A minibinder against a bacterial MoaD/ThiS family protein

The starting design is a helical minibinder of 75 residues, set against the strands and adjoining loops of its target, a bacterial MoaD/ThiS family protein. All structures and binding changes described here are computed predictions, not observations.

Target sequence: MPAVRVVLRGEFKRLAGGKGELTIDLPEGGTAQMLLERVAPLCGSAFAAKVLTHDGRIMHGVSIFLNGRELDTGGTLPSRTVIPGGQVEIMRLSAS

Starting design: PYPPETEDDLRRELAAARGDPGARLRIIARFVIVNRHEPRPVLQRQIERALRRAGVDVDDRLRRQVRRILDQFDD

Modelled complex:
């Protein structure tokens, strides 16, 4: 399974108790949705509440970058963006 | 790792995104991510110059937004 290095920035690092970096094994074809489903249990309920809705979708305002390029996490049409591996940065950007 | 982006690369992207403030912040965040080994004062100067050269008015609100992005990388 490809390994993904997850870097939590700013608010998300604080919500995870200061944990700024995780390594997550995703299956081939794993998506940003699947990544966050695997990250959230490791980072505690305060983090999970800010990242996932109660029905498990990615909350608005969560920005995810793969090797510096922002991933589409949802909108009018669902994103099925696959994460092949590498470094993912998770942060909140202030503008829309 | 991902190759560093130059200040001129940043300027061109910001110019192309003129009129889209959300895209502007995402472009700036990407620049910081790929150049994160540069000292913060260097990054801040490069970003502000690139914004001005792209025709963007660098007002206090935009400066605060840039600082907020940079703050996320000071941990």
């Amino acid at each position: 399974m490809p390994a993904v290095r997850v870097v939590l920035r700013g608010e998300f690092k604080r919500l995870a108790g200061g944990k700024g970096e995780l390594t997550i094994d995703l299956p081939e074809g794993g998506t940003a949705q699947m990544l966050l489903e695997r990250v959230a249990p490791l980072c505690g309920s305060a983090f999970a509440a800010k990242v996932l809705t109660h029905d498990g979708r990615i909350m608005h305002g969560v920005s995810i970058f793969l090797n510096g390029r922002e991933l589409d996490t949802g909108g009018t049409l669902p994103s099925r963006t696959v994460i092949p591996g590498g470094q993912v940065e998770i942060m909140r950007l202030s503008a829309s | 790792p991902y190759p560093p982006e130059t200040e001129d690369d940043l300027r061109r992207e910001l110019a192309a995104a003129r009129g889209d403030p959300g895209a502007r912040l995402r472009i700036i965040a990407r620049f910081v991510i790929v150049n994160r080994h540069e000292p913060r004062p260097v990054l801040q100067r490069q970003i502000e110059r690139a914004l001005r050269r792209a025709g963007v008015d660098v007002d206090d609100r935009l400066r605060r937004q840039v600082r907020r992005i940079l703050d996320q990388f000071d941990d």

The binder's second helix supplies much of the contact. Its Leu25 rests on target Ala95, Arg26 forms a salt bridge with target Glu70, Ala29 sits against target Phe65 and Leu93, and Arg30 and Ile33 meet target Gly68. Near the binder's C-terminus, Gln72 hydrogen-bonds to the backbone of target Arg92, and Phe73 lies against target Arg9 and Met91. At the other end, binder Tyr2 touches target Asn67. Each candidate carries mutations in the best binder so far, called the parent sequence.

1. E5I likely makes the binder neither tighter nor looser than the parent sequence. Neither glutamate nor isoleucine keeps a contact with the target from this loop position, which may be why the lost charge matters little. The mutation is not kept.

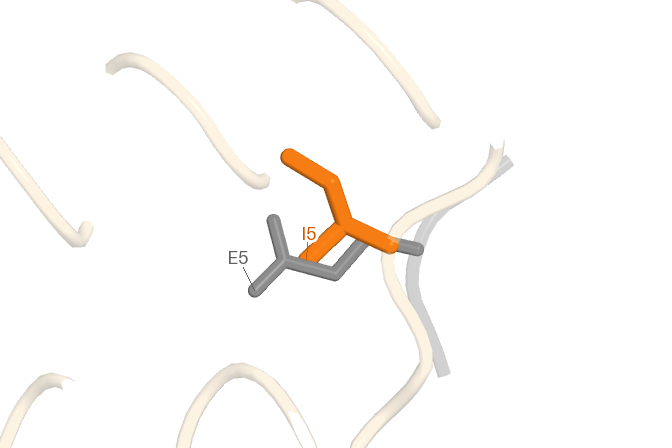
E5I, with no target residue near enough to draw; close-ups show the old side chain in gray, the new in orange and any target residues in blue. The close-ups each come from a single predicted structure, whose polar contacts are dashed; the text follows the consensus of the predictions, so the two can differ.

2. For A29E+I69T, the predicted outcome is a large loss of affinity. Binder Ala29 fits against target Phe65 and Leu93, while binder Ile69, on helix 4, only grazes that leucine. The variant cannot be placed reliably. Forcing a carboxylate onto a hydrophobic patch is a plausible cause, but the two mutations are not separated. Both are dropped.

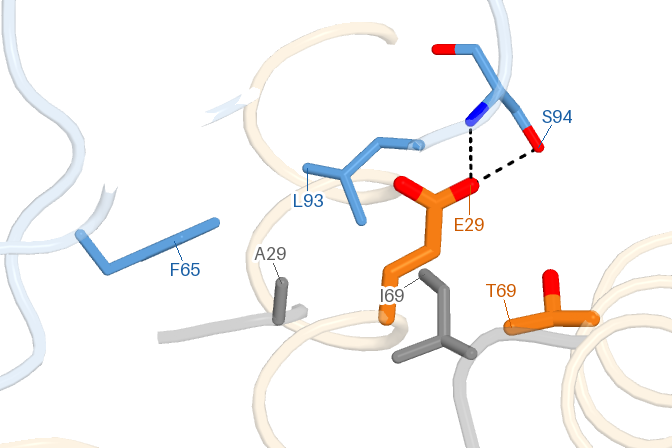
A29E+I69T beside target Phe65, Leu93 and Ser94.

3. All told, the F73I variant is predicted to bind more weakly. The parent's ring, on helix 4, lies against target Arg9 and Met91, and with isoleucine no dependable binding mode emerges. Hydrophobicity alone seems insufficient, perhaps because a flat ring suits arginine and methionine better than a branched chain does. Binder Phe73 stays.

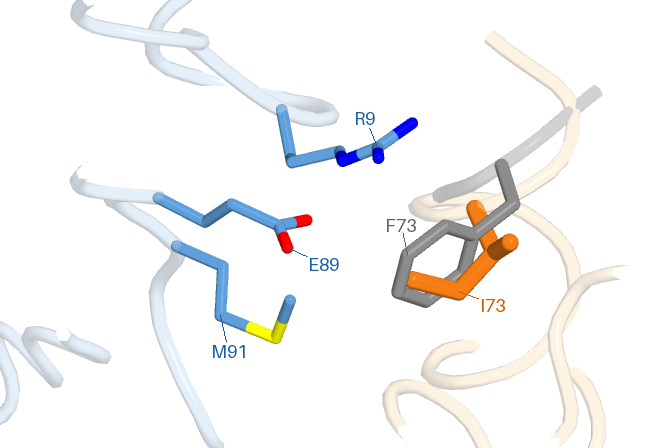
F73I with target Arg9, Glu89 and Met91.

4. What F73K does is sharply reduce predicted binding. The aromatic partner of target Arg9 and Met91 is gone, and the binder's position becomes uncertain. Lysine would also bring positive charge near the arginine, which could explain why it fares worse than isoleucine. It is discarded.

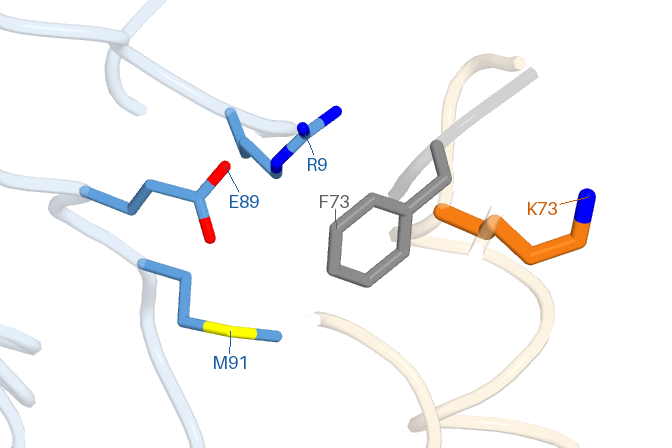
F73K with target Arg9, Glu89 and Met91.

5. In this model, I33T+R36E appears to leave the binder much worse at binding the target. In the parent sequence, Ile33 contacts target Phe65, Gly68 and Glu89, and loop residue Arg36 sits near the like charge of target Arg9. Glutamate might relieve that repulsion, but any benefit is hidden in a variant that finds no convincing fit. Neither mutation is kept.

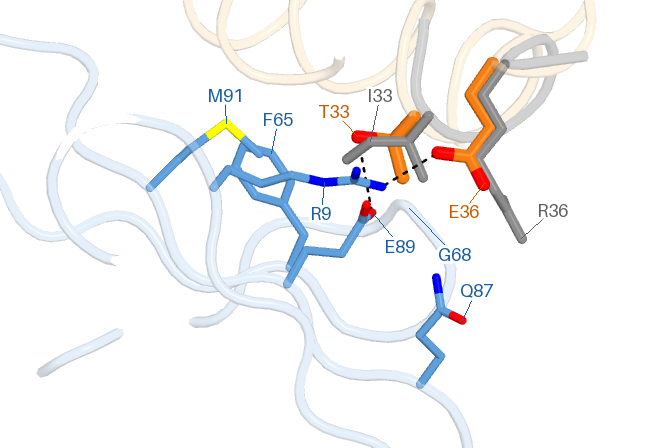
I33T+R36E with target residues including Arg9, Phe65, Gly68 and Glu89.

6. D9E likely makes a looser binder than the parent sequence, according to the prediction. Binder Asp9, on helix 1, has no lasting target contact, yet lengthening it by a methylene leaves the complex poorly defined. The contacts do not explain the loss, and aspartate stays.

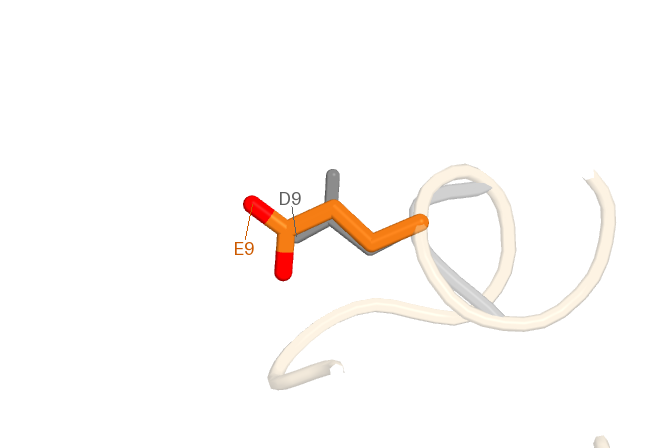
D9E, with the variant laid onto the earlier design's pose and no target residue near enough to draw.

7. For R26I, the predicted outcome is essentially no change in affinity. Binder Arg26 lies against target Glu70 and Leu93 and forms a salt bridge with the glutamate. Isoleucine gives up the bridge and contacts target Phe65 and Glu70, so new hydrophobic contact may offset the lost ion pair. The parent sequence keeps arginine.

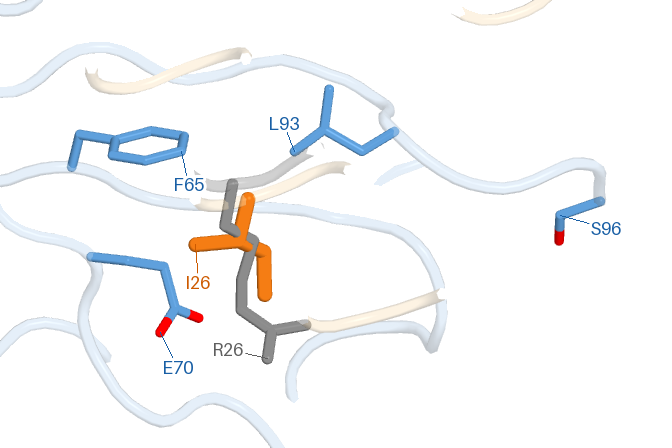
R26I among target Phe65, Glu70, Leu93 and Ser96.

8. All told, the I33T variant is predicted to bind far more weakly, and it is dropped. Isoleucine covers target Phe65, Gly68 and Glu89, whereas threonine yields no trustworthy arrangement. A smaller, polar side chain probably covers the target's ring poorly. This mutation alone is enough to produce a loss like that of candidate 5.

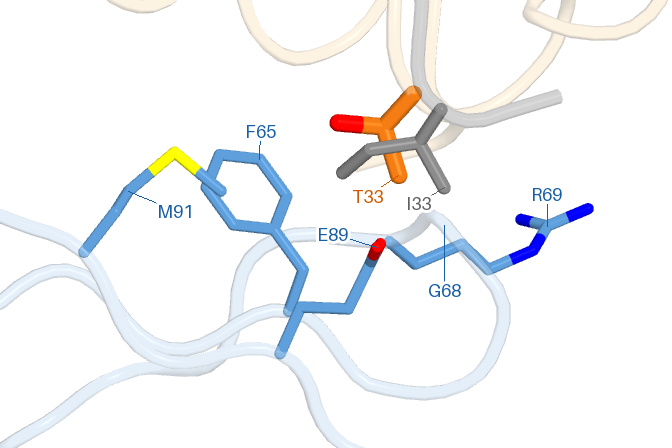
I33T with target residues including Phe65, Gly68 and Glu89.

9. What F31Y+L62R+V66I does is boost predicted binding. None of these positions, on helices 2 and 4, holds a target contact before or after. Elsewhere, binder Tyr2 gains contact with target Gly68, and binder Gln72 gains a backbone-to-backbone hydrogen bond with target Gly10. A subtle reseating of the helices may be responsible, though no single mutation can be credited. All three enter the parent sequence.

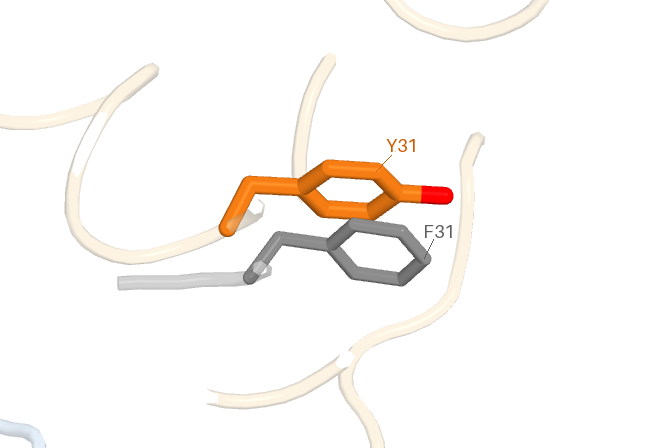
F31Y, with no target residue near enough to draw.

10. In this model, D74H appears to leave the binder worse at binding. Neither residue engages the target steadily from the C-terminal loop. However, binder Gln65 loses a hydrogen bond to the backbone of target Ala95, and binder Gln72 loses its bond to target Gly10, suggesting an indirect disturbance of helix 4. Aspartate is retained.

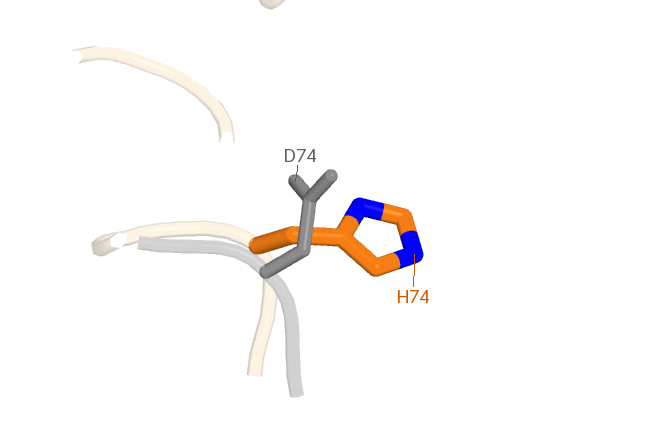
D74H, with no target residue in drawing range.

11. I33L is predicted to make the binder tighter than the parent sequence. Both isomers contact target Phe65 and Glu89, so a change of partners does not account for the gain. Leucine branches farther from the backbone and generally favors helices more, and either property could help. The mutation is carried forward.

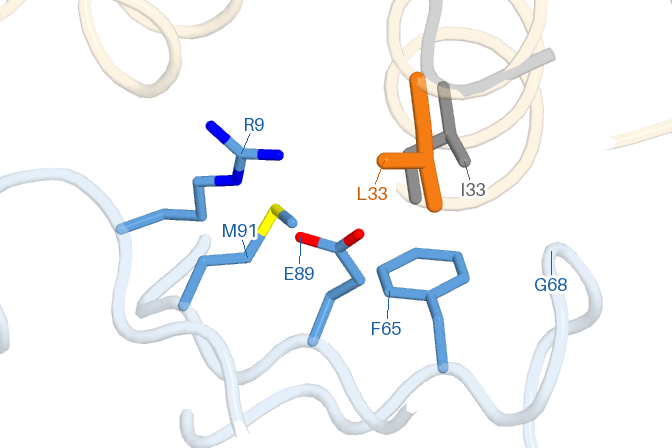
I33L with target Arg9, Phe65, Gly68, Glu89 and Met91.

12. For F73W, the predicted outcome is a large loss of affinity. Phenylalanine's fit against target Arg9 and Met91 gives way to an unresolved complex. Taken with isoleucine and lysine, tryptophan suggests that the site favors an aromatic ring but has limited room. The parent sequence is unchanged.

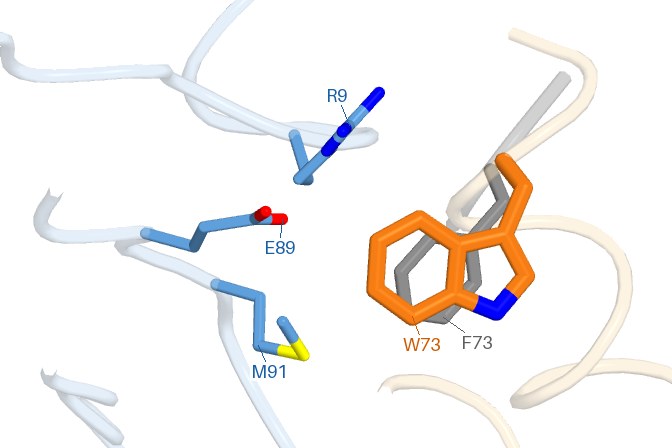
F73W with target Arg9, Glu89 and Met91.

13. All told, the A29E+R30E+Q65M variant is expected to bind much more weakly. In the parent sequence, Ala29 meets target Leu93, Arg30 lies on target Phe65 and hydrogen-bonds to the backbone of target Gly68, and Gln65 bonds to the backbone of target Ala95. The new side chains cannot donate those bonds, and the binder has no reliable placement. A29E again accompanies a large loss without being isolated, and all three mutations are dropped.

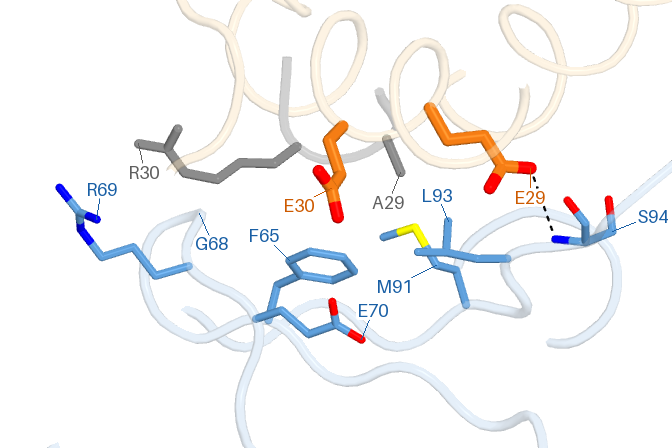
A29E+R30E with target residues including Phe65, Gly68, Glu70 and Leu93.

14. What L33Y+Q65L+D75Y does is greatly reduce predicted binding. Binder Leu33 contacts target Phe65 and Glu89, binder Gln65 bonds to target Ala95, and binder Asp75 merely brushes target Lys13. The variant's contacts cannot be assigned with confidence. Crowding at binder position 33 and the loss of glutamine's amide may both contribute. None of the three is kept.

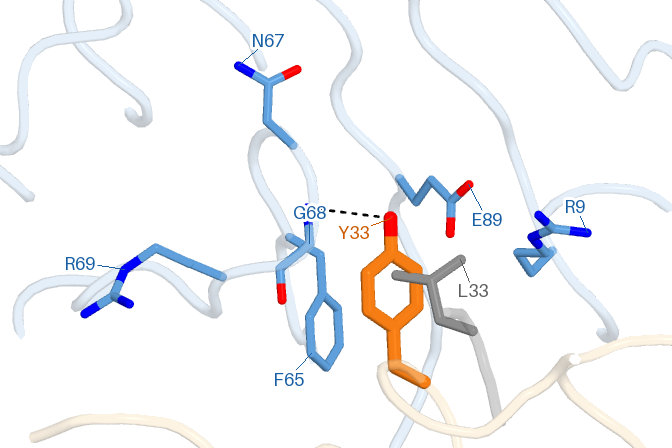
L33Y with target residues including Arg9, Phe65, Gly68 and Glu89.

15. In this model, Y2R appears to leave the binder far worse at binding. Binder Tyr2 now lies against target Asn67, Gly68, Gln87 and Glu89, hydrogen-bonding to the last two. Arginine holds none of these contacts, despite a charge that complements the glutamate. Binder Leu33 picks up target Gly68, but binder Gln72 loses its bond to target Gly10. Tyrosine seems to anchor the N-terminal loop, and it stays.

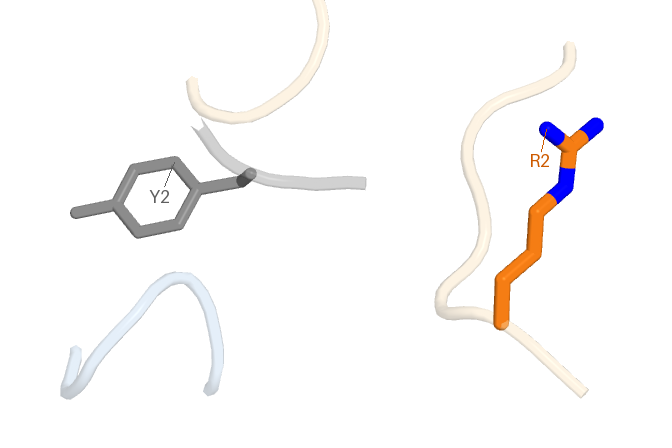
Y2R, with the old binder laid onto the new pose and no target residue near enough to draw.

16. Y2F+Q65L is predicted to make a much looser binder than the parent sequence. Phenylalanine still meets target Asn67, Gly68 and Gln87, but lacks tyrosine's hydrogen bonds to target Gln87 and Glu89. Leucine likewise touches target Ala95 without bonding to it. Binder Leu25 also shifts from target Ala95 to target Leu93, which binder Arg26 releases. Nonpolar contact apparently cannot replace the hydrogen bonds, though each mutation's share is unknown. Both are dropped.

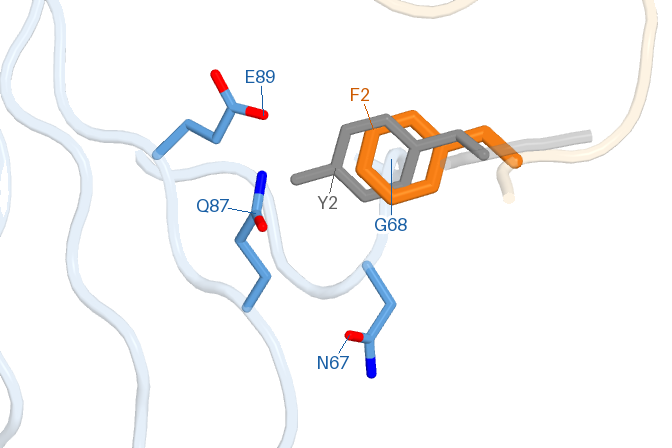
Y2F with target Asn67, Gly68, Gln87 and Glu89.

17. For P3E+R36Q, the predicted outcome is a gain of affinity. Binder position 3 has no persistent target contact with either residue. At binder position 36, glutamine replaces a like charge near target Arg9 with a hydrogen bond to it. That exchange is the more evident explanation, although P3E may contribute. Both join the parent sequence.

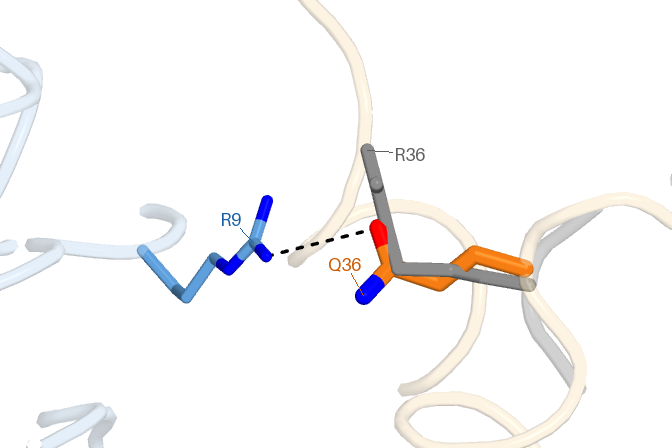
R36Q beside target Arg9.

18. All told, the E13R variant is predicted to bind more strongly, and it becomes the parent sequence. Neither side chain at this helix 1 position contacts the target consistently, so direct contacts do not explain the gain. Longer-range attraction to target Glu70 is one possibility.

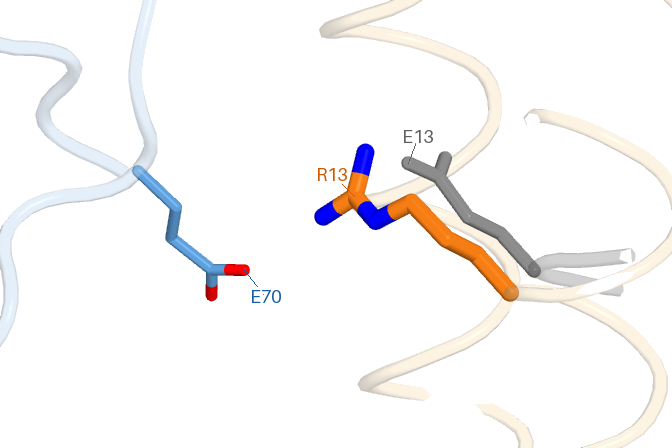
E13R with target Glu70.

19. What A29W+L33F does is severely reduce predicted binding. Binder Ala29 fits against target Leu93 and binder Leu33 against target Phe65 and Glu89, but the variant finds no well-defined seat. Two large rings a helical turn apart probably overfill the interface, although either might suffice. Neither is kept.

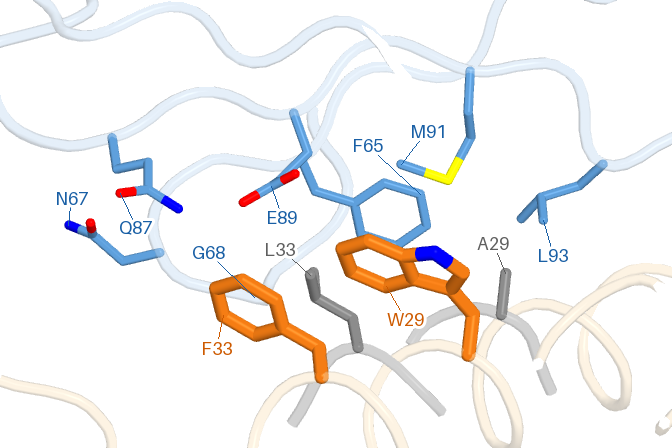
A29W+L33F with target residues including Phe65, Glu89, Met91 and Leu93.

The best design is candidate 18, which carries P3E+E13R+F31Y+I33L+R36Q+L62R+V66I. It is predicted to bind far better than the starting design, and its interface is modelled with confidence.

Final sequence: PYEPETEDDLRRRLAAARGDPGARLRIIARYVLVNQHEPRPVLQRQIERALRRAGVDVDDRRRRQIRRILDQFDD

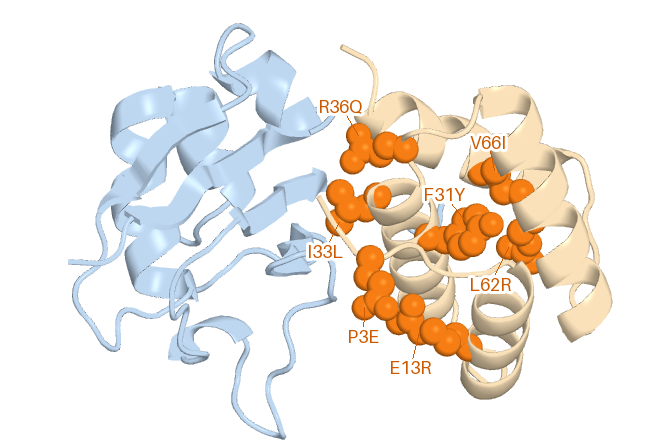
The final complex, with the target in pale blue, the binder in pale orange and side chains that differ from the start as orange spheres.

The predictions favor a binder whose second helix fits closely over target Phe65 and Leu93, with a small alanine at position 29 and leucine at 33. On the same helix, Leu25 covers target Leu93 to Ala95, Arg30 bonds to the backbone of target Gly68, and position 26 accepts either arginine or isoleucine. On helix 4, phenylalanine at 73 suits target Arg9 and Met91 better than the aliphatic, charged or larger replacements tried.

Around this center, the favored designs offer hydrogen bonds: binder Tyr2 to target Gln87 and Glu89, binder Gln36 to target Arg9, binder Gln65 to the target backbone at Ala95, and binder Gln72 to it at Gly10 and Arg92. The predictions disfavor threonine at binder position 33 and arginine at 2. On the evidence of combined mutations only, they also argue against charge or bulk at 29, aromatic rings at 33, positive charge at 36 and removal of the hydrogen-bonding groups at 2, 30 and 65. Positions without direct contact can move predicted affinity either way, so they should not be assumed free to vary.